Side-chain edits in a nanobody against the ribonuclease P protein

A phenylalanine sits in a loop of our target, just after a leucine and a glycine, and offers its aromatic ring to a binder. The target is the protein component of ribonuclease P from Gammaproteobacteria, and the site also takes in its lysine-rich N-terminal stretch. All structures and outcomes here come from computation, not from experiment.

Target sequence: MIKISQKFIKSSRIQRAEDFRKTFQQGEKQKRGGLVVYVKPNDLGFARVGLVISKKIVPNAINRNRLKRLIRESFRLNQQRLPDVDIIVVVTRRSLYNNQVFLCDLDKQWSSLAISYNRA

Starting nanobody (VHH): QLQLVESGGGLVQAGGSMRLSCAASGTFEIVNVGWHRQAPGKQRELVARIMGDGTYYDDSVKGRFTISRDNTKNTVYLQMNSLKVEDTAVYYCAATVSLNGSPSDFKRYWGQGTQVTVSS

Co-folded model of the target and the binder:
Amino acid sequence: MIKISQKFIKSSRIQRAEDFRKTFQQGEKQKRGGLVVYVKPNDLGFARVGLVISKKIVPNAINRNRLKRLIRESFRLNQQRLPDVDIIVVVTRRSLYNNQVFLCDLDKQWSSLAISYNRA
Amino acid sequence: QLQLVESGGGLVQAGGSMRLSCAASGTFEIVNVGWHRQAPGKQRELVARIMGDGTYYDDSVKGRFTISRDNTKNTVYLQMNSLKVEDTAVYYCAATVSLNGSPSDFKRYWGQGTQVTVSS
Repeated sequence: MIKISQKFIKSSRIQRAEDFRKTFQQGEKQKRGGLVVYVKPNDLGFARVGLVISKKIVPNAINRNRLKRLIRESFRLNQQRLPDVDIIVVVTRRSLYNNQVFLCDLDKQWSSLAISYNRA
Repeated sequence: QLQLVESGGGLVQAGGSMRLSCAASGTFEIVNVGWHRQAPGKQRELVARIMGDGTYYDDSVKGRFTISRDNTKNTVYLQMNSLKVEDTAVYYCAATVSLNGSPSDFKRYWGQGTQVTVSS
């Protein structure tokens, strides 16, 4: 019986520290506004996401948690069109994003990855 | 061991239709399943995929191709309508399974491929 697991889609985070480190150190870097992504092909057949939001860049914990939720939700909504890559999203700018601008930047980033890496 | 066997390929006139089948053997929880294609001299590209509660289609096939599954036969289908010469390629079925139910251990399997040739 072919059953498609729901759990793996909702928890498609880079879970192993080694995979996170390899993506951060070996991945291709792409910059868009206050976001930098590191992208590394995987052999898993679906995209995974990791986050870096440092206290130095975003000192307020509430704002860090808000940005984490925005990134995770945007990734979840776009995962199906994303290529087979591990993605680390790094927030690099101190300025406050309003939610719509931040989500727009993320959507543009997802679109760029879909074009660049959709060659499993 | 998951085994994937594609069938249904062949020669078809432009504007025609064809259905590919991918039969899976074994007892696995499948994370995703879909089709890729590789035209002569080009890199393999994702065509369509089922993952979670969603489906994905490459922009070049949206509205023309439909991916579906029959869980009673452990079979995934690709219905291809309004075929164009540029759809000519070897079509590969691919699936990713969870190993031992682990949220971090996966394996990807590929079928042998089936040729689709669209003549003008």

Numbering runs sequentially along each chain, not by an antibody scheme, and that phenylalanine is target F46. The binder meets the site with its loops CDR1, CDR2 and CDR3 and some framework residues. Each mutant is made from, and compared with, the best design so far.

1. Problem: N32 in the binder's CDR1 hydrogen-bonds to the backbone of target G45. What happens with N32→A? Solution: The result is a large predicted gain, and the edit is carried forward. A32 only grazes target F46. Elsewhere, binder P103 settles against target K10, while binder I30 loses its backbone bond to target S5. A small nonpolar group probably fits beside the ring better than an amide, which is costly to strip of water.

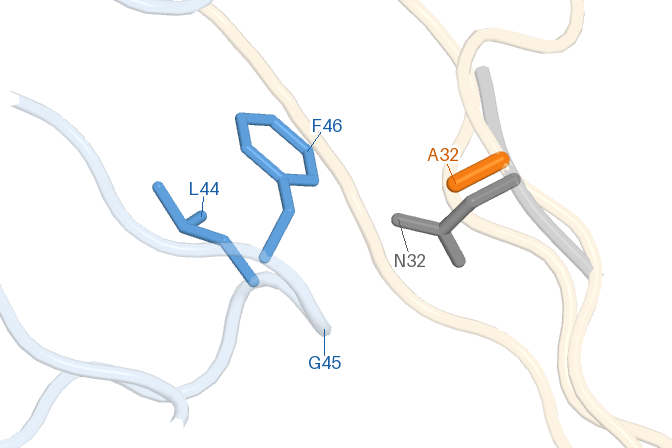
N32→A beside target L44, G45 and F46, with the old side chain gray, the new one orange and target residues blue. Each close-up shows one of several predicted models, with close polar atoms joined by dashes; the text follows the consensus of the predictions, so the two can differ.

2. Problem: R49 in CDR2 hydrogen-bonds to the target backbone at G45 and Q80. How does R49→L fare? Solution: It is predicted to weaken binding severely, so R49 stays. The mutant cannot be placed reliably on the target, leaving no new contacts to inspect. Leucine lacks arginine's reach, charge and hydrogen-bond donors, which plausibly hold the binder against these separate stretches of the target.

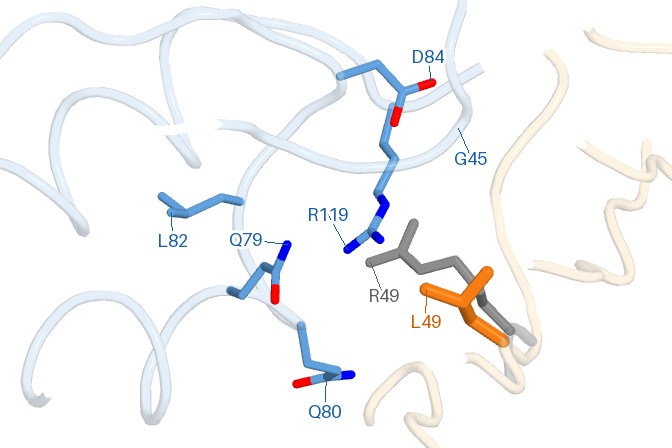
R49→L among target residues including G45, Q80 and D84.

3. Problem: Binder F28, in CDR1, just brushes target M1. What does adding a hydroxyl through F28→Y do? Solution: Predicted binding is essentially unchanged, and the edit is not kept. Y28 has no lasting contact with the target, so the hydroxyl apparently finds no partner.

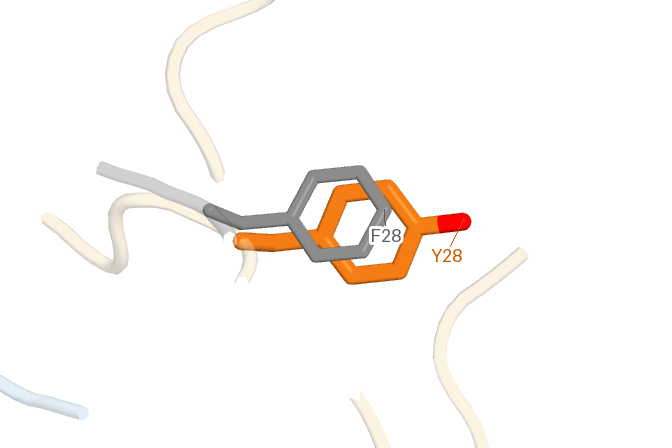
F28→Y, with no target residue near enough to draw.

4. Problem: I50 in CDR2 has no consistent target contact, while D105 in CDR3 forms a salt bridge with target R16. What follows from I50→E + D105→L? Solution: The modelled interface deteriorates, and both edits are dropped. E50 finds no steady partner, and L105 rests against R16 without balancing its charge. Losing the salt bridge is a plausible cause, but the new acid at position 50 may share the blame.

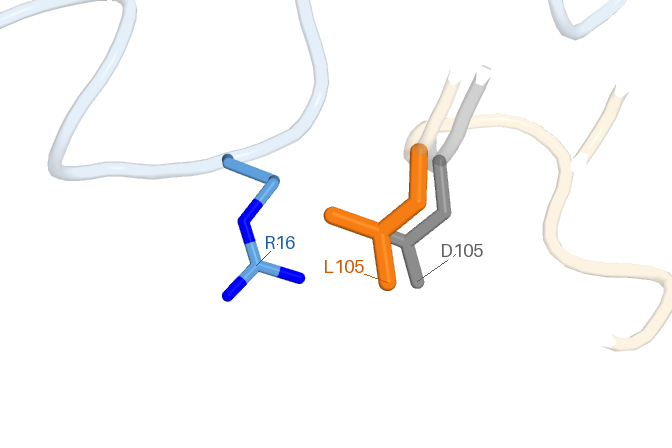
D105→L next to target R16.

5. Problem: Binder F28 skims target M1, and F106 in CDR3 lies against target S11, L44 and F46. What do you expect of F28→W + F106→L? Solution: The pair is predicted to stabilize the complex, and this mutant becomes the best design so far. W28 still only skims M1, and L106 keeps the same neighbours. Binder A32 now presses on target F46, and the backbone of binder P103 bonds to target S11. Contacts lapse between binder Y56 and target R81, and between the binder's M51 backbone and target Q80. The smaller leucine may let the loops seat more closely, though this mutant cannot separate the two edits.

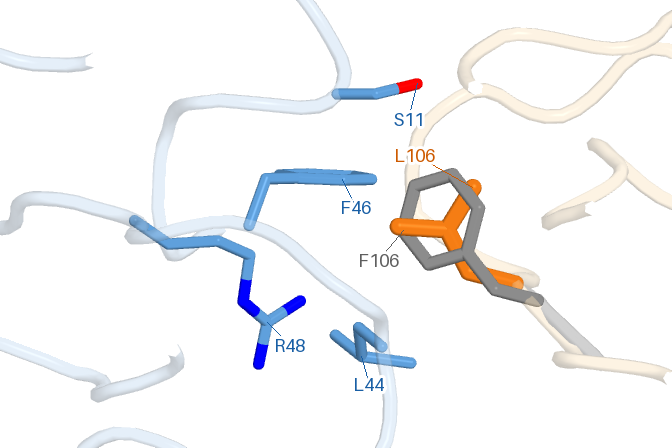
F106→L beside target S11, L44, F46 and R48.

6. Problem: Binder W28 makes only glancing contact with target M1. Does W28→Y matter? Solution: The prediction hardly moves, and W28 remains. Y28 has no persistent contact, and binder H36 and R108 let go of target A120. Tyrosine has now matched both phenylalanine and tryptophan here, which suggests, indirectly, that the previous gain owes more to L106.

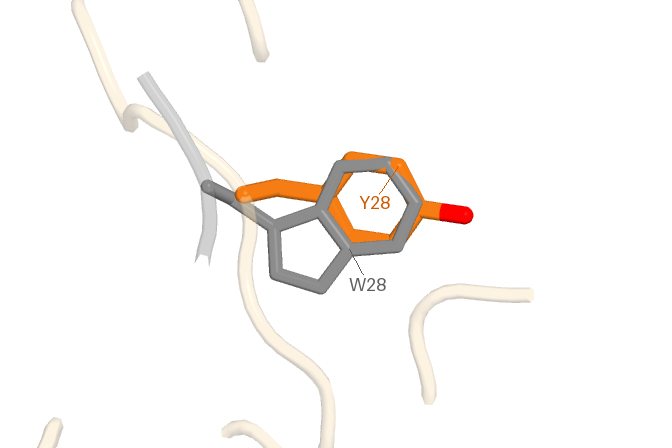
W28→Y, with no target residue within drawing distance.

7. Problem: V33 in CDR1 has no regular target partner, while M51 in CDR2 nestles among target F8, F46, Q79 and Q80. Where does V33→W + M51→D lead? Solution: It brings a large predicted loss and is discarded. No dependable arrangement of the complex emerges. Aspartate would put a charge beside aromatic rings, and a bulky tryptophan could distort the binder's own packing. Either or both may be responsible.

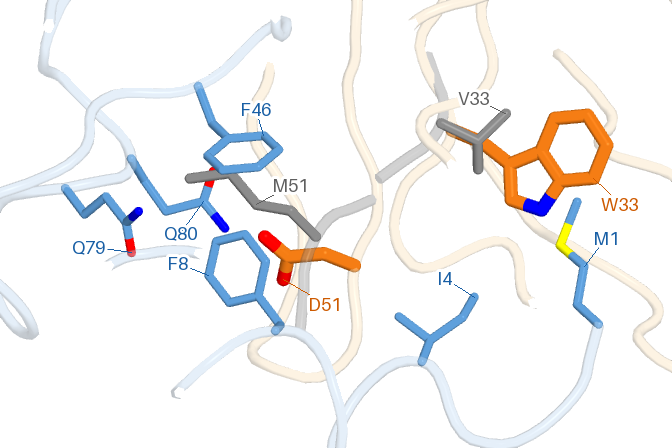
V33→W + M51→D laid onto the earlier design's pose, near target residues including F8, F46, Q79 and Q80.

8. Problem: Y56 in CDR2 leans on target Q80 and hydrogen-bonds to target R119. What is the effect of Y56→N? Solution: Computed binding stays level, so Y56 is retained. N56 still touches Q80 and bonds to its backbone, while binder R108 loses its bond to target A120. The new polar contact may roughly repay those given up.

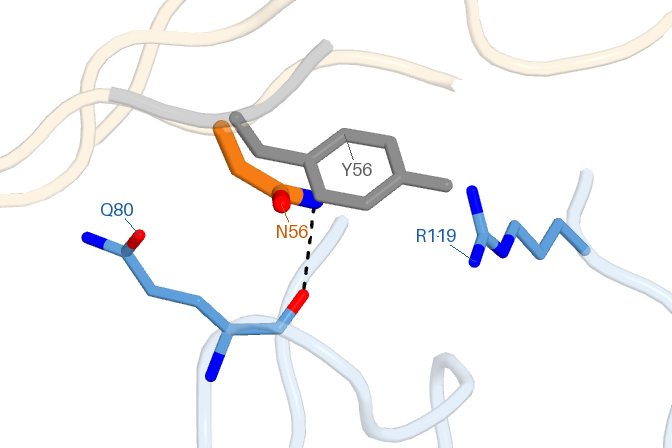
Y56→N with target Q80 and R119.

9. Problem: V31 in CDR1 touches target F46. R108 in CDR3 lies along target D43, L44 and G45, pairs with the charge of D84 and bonds to the backbone of A120. What about V31→L + R108→H? Solution: There is neither a predicted gain nor a loss, and neither edit is kept. L31 reaches target F8 as well as F46, whereas H108 holds only L44 and G45. Binder M51 gains a hydrogen bond to target Q80 as binder R49 loses one. Extra nonpolar packing might offset the lost salt bridge, or both edits might matter little.

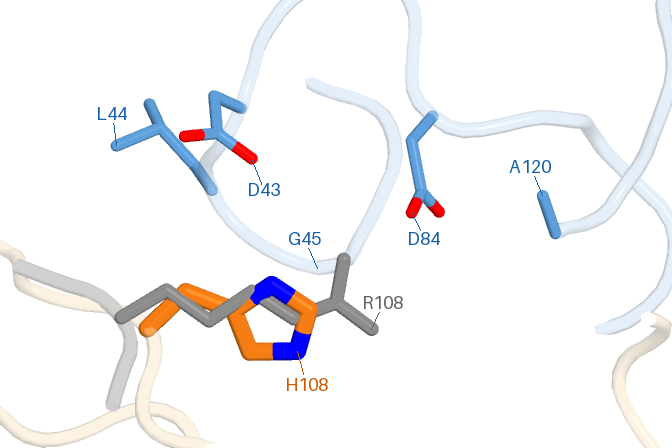
R108→H near target D43, L44, G45, D84 and A120.

10. Problem: G54 in CDR2 scarcely reaches target Q80. What comes of giving it a side chain with G54→T? Solution: The modelled interface is about as good as before, and glycine stays. T54 lies against Q80 and hydrogen-bonds to it through backbone and side chain, but binder H36 and R108 lose touch with target A120. These changes may cancel.

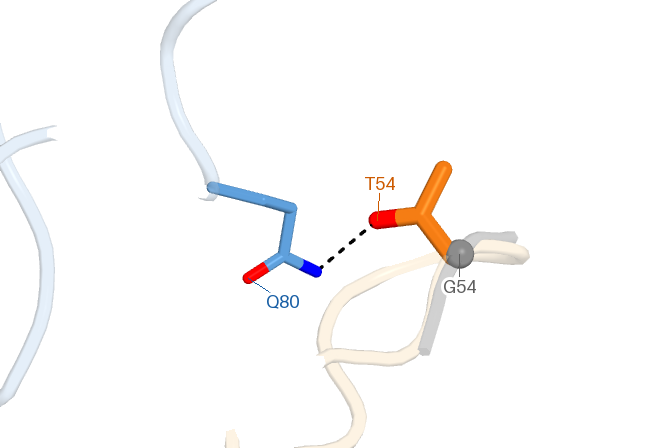
G54→T beside target Q80.

11. Problem: G101 in CDR3 bonds through its backbone to target K7. How does the complex respond to G101→E? Solution: Its predicted stability is much the same, and the edit is left behind. The backbone bond persists, and the backbone of binder M51 gains one to target Q80. No salt bridge to K7 appears, so the acid probably stays in water.

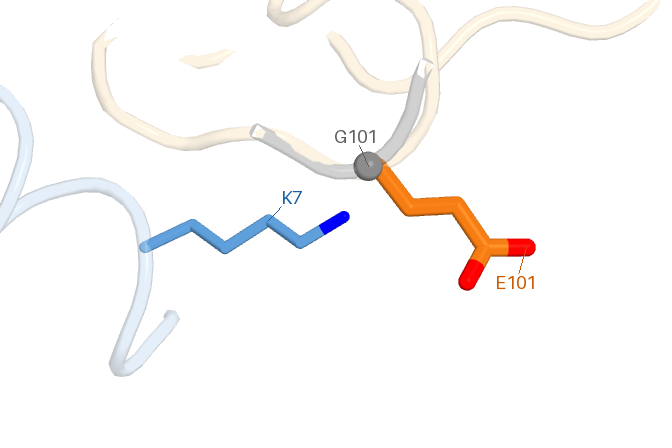
G101→E beside target K7.

12. Problem: S98 in CDR3 has no sustained target contact in the best design so far. What does S98→I bring? Solution: It is predicted to strengthen binding and is carried forward. I98 rests against target K7. Binder V31 now meets target F8, and binder L46 meets target R119. Less favorably, binder R49 comes near the like charge of R119, and binder L106 leaves target F46. The likely lesson is that lysine's hydrocarbon stem offers a surface for a nonpolar side chain.

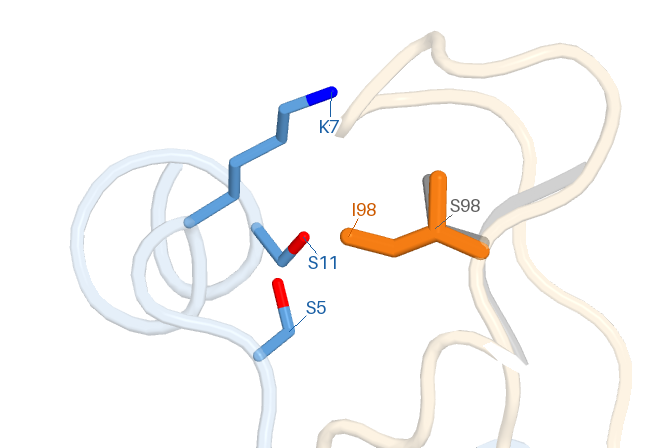
S98→I with target S5, K7 and S11.

13. Problem: G26 in CDR1 shares a backbone-to-backbone hydrogen bond with target M1. What would you guess for G26→P? Solution: Predicted affinity holds steady, and G26 is kept. P26 makes no stable contact with the target. A bond to the very end of a chain, which is often mobile, may be worth little.

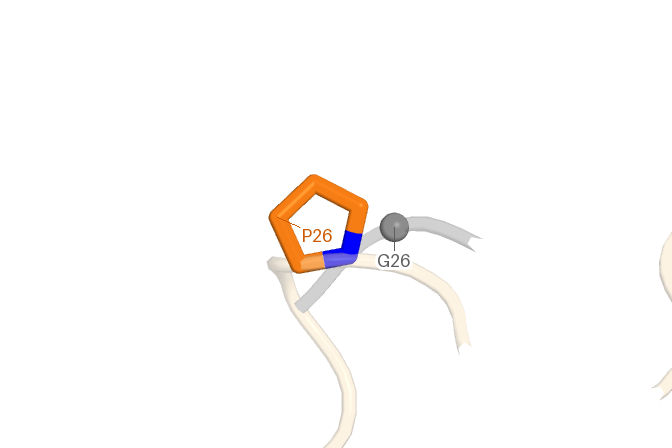
G26→P, with no target residue close enough to show.

14. Problem: Binder L106 sits against target S11 and L44. How does L106→H compare? Solution: Histidine is predicted to destabilize the complex, so leucine stays. H106 hydrogen-bonds to S11 and touches target F46 in place of L44. The backbone of binder P103 gains a bond to target Q15, but binder A32 parts from F46 and binder G54 from target Q80. A polar ring probably suits this largely nonpolar patch less well, even with a hydrogen-bond partner.

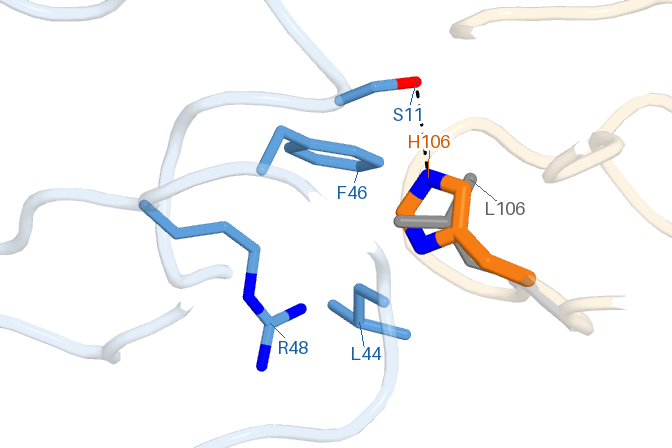
L106→H beside target S11, L44, F46 and R48.

15. Problem: In the best design so far, binder I50 rests on target I4. What does a positive charge, I50→R, do here? Solution: No appreciable change is predicted, and I50 remains. R50 only brushes I4, and the backbone of binder G54 loses its bond to target Q80. The contact between the isoleucines seems to contribute little.

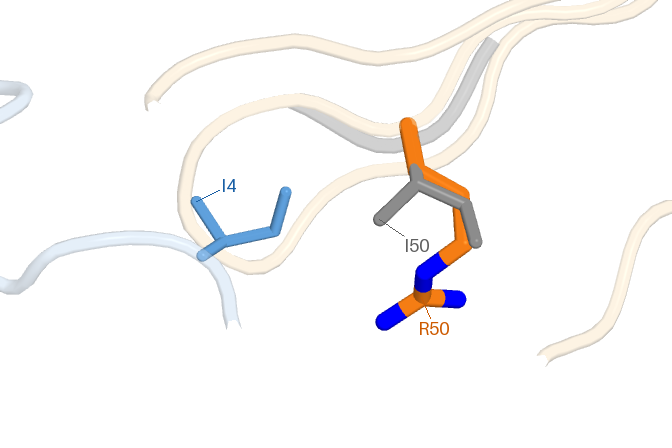
I50→R next to target I4.

16. Problem: Take binder I50 again, still against target I4. What if it becomes a large aromatic, I50→W? Solution: This mutant ties with the best design so far in predicted binding and is not adopted. For all its size, W50 hardly meets I4. The position probably lies at the rim, where a longer side chain can turn away.

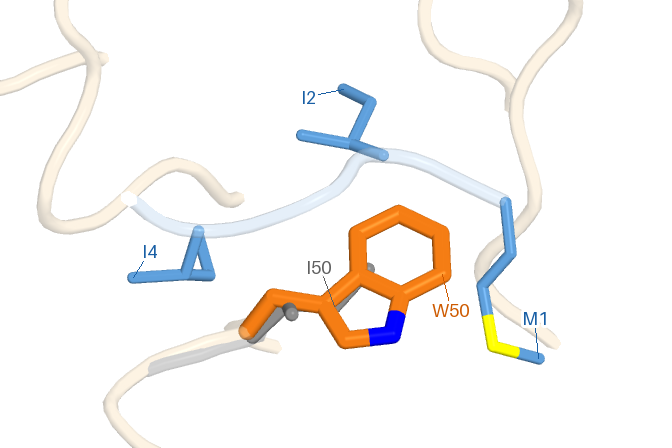
I50→W with target M1, I2 and I4.

17. Problem: With I98 in the binder, the backbone of G54 hydrogen-bonds to target Q80. How does G54→T fare in this setting? Solution: The computed outcome is again neutral, and glycine is retained. T54 keeps the backbone bond and adds packing and a side-chain bond to Q80. Binder R49 gains a bond to Q80 and binder L106 regains target F46, while binder S104 leaves target Q15. The added contacts do not explain the flat result.

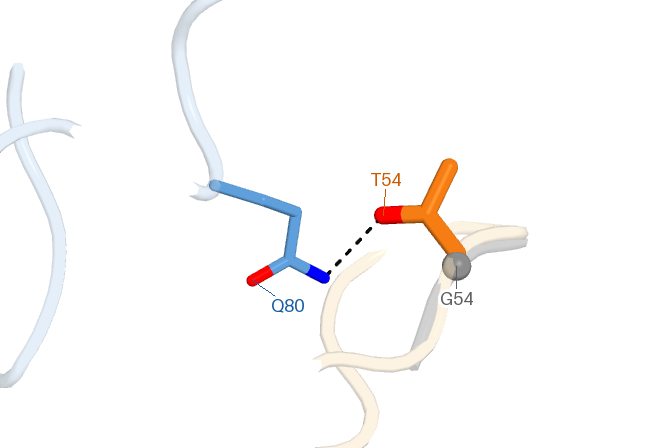
G54→T and target Q80, in the design carrying I98.

18. Problem: T55 in CDR2 lightly touches target Q80. What is your forecast for T55→Y? Solution: The modelled interface neither improves nor deteriorates, and the edit is set aside. Y55 touches Q80 just as lightly. Binder G54 loses its bond to Q80, and binder R49 is no longer close to target R119. The ring apparently finds no extra surface to cover.

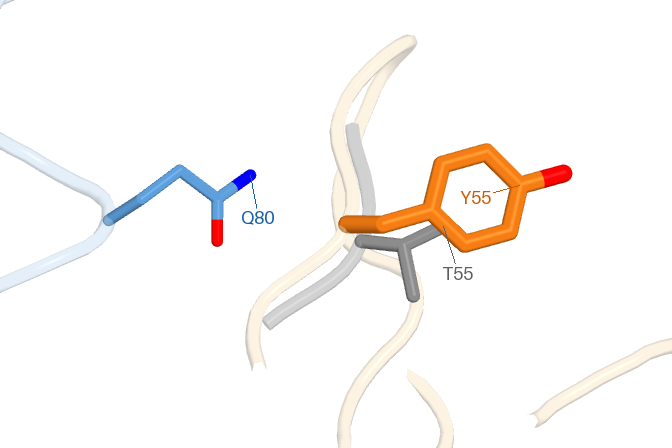
T55→Y beside target Q80.

The best design overall is mutant 12, carrying F28→W + N32→A + S98→I + F106→L. It shows a large predicted gain over the start, though its interface is modelled with only moderate confidence.

Final sequence: QLQLVESGGGLVQAGGSMRLSCAASGTWEIVAVGWHRQAPGKQRELVARIMGDGTYYDDSVKGRFTISRDNTKNTVYLQMNSLKVEDTAVYYCAATVILNGSPSDLKRYWGQGTQVTVSS

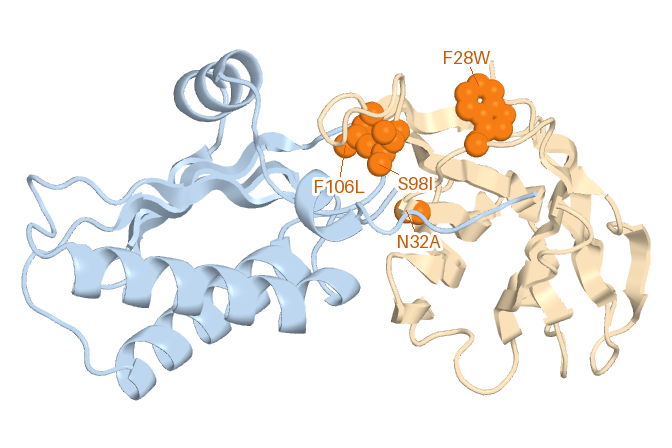
The whole final complex, with the target pale blue, the binder pale orange and side chains that differ from the start as orange spheres.

So what does this target want from a binder? The predictions favor compact nonpolar side chains around target F8, L44 and F46. Alanine at binder position 32 has the clearest support, with V31 and M51 alongside it. At binder position 106, leucine is favored over histidine and probably over phenylalanine, and at 98, isoleucine against target K7 is favored over serine. Beside this nonpolar core, the predictions favor keeping binder R49, which bonds to the target backbone at G45 and Q80 and pairs with target D84.

They argue against leucine at binder position 49, asparagine at 32 and histidine at 106. They also disfavor V33→W + M51→D and I50→E + D105→L, though only as pairs. Binder positions 26, 28, 50, 54, 55, 56 and 101 tolerate the single edits tried without predicted benefit, so extra bulk or hydrogen bonds there seem to count for less than a close fit at the core.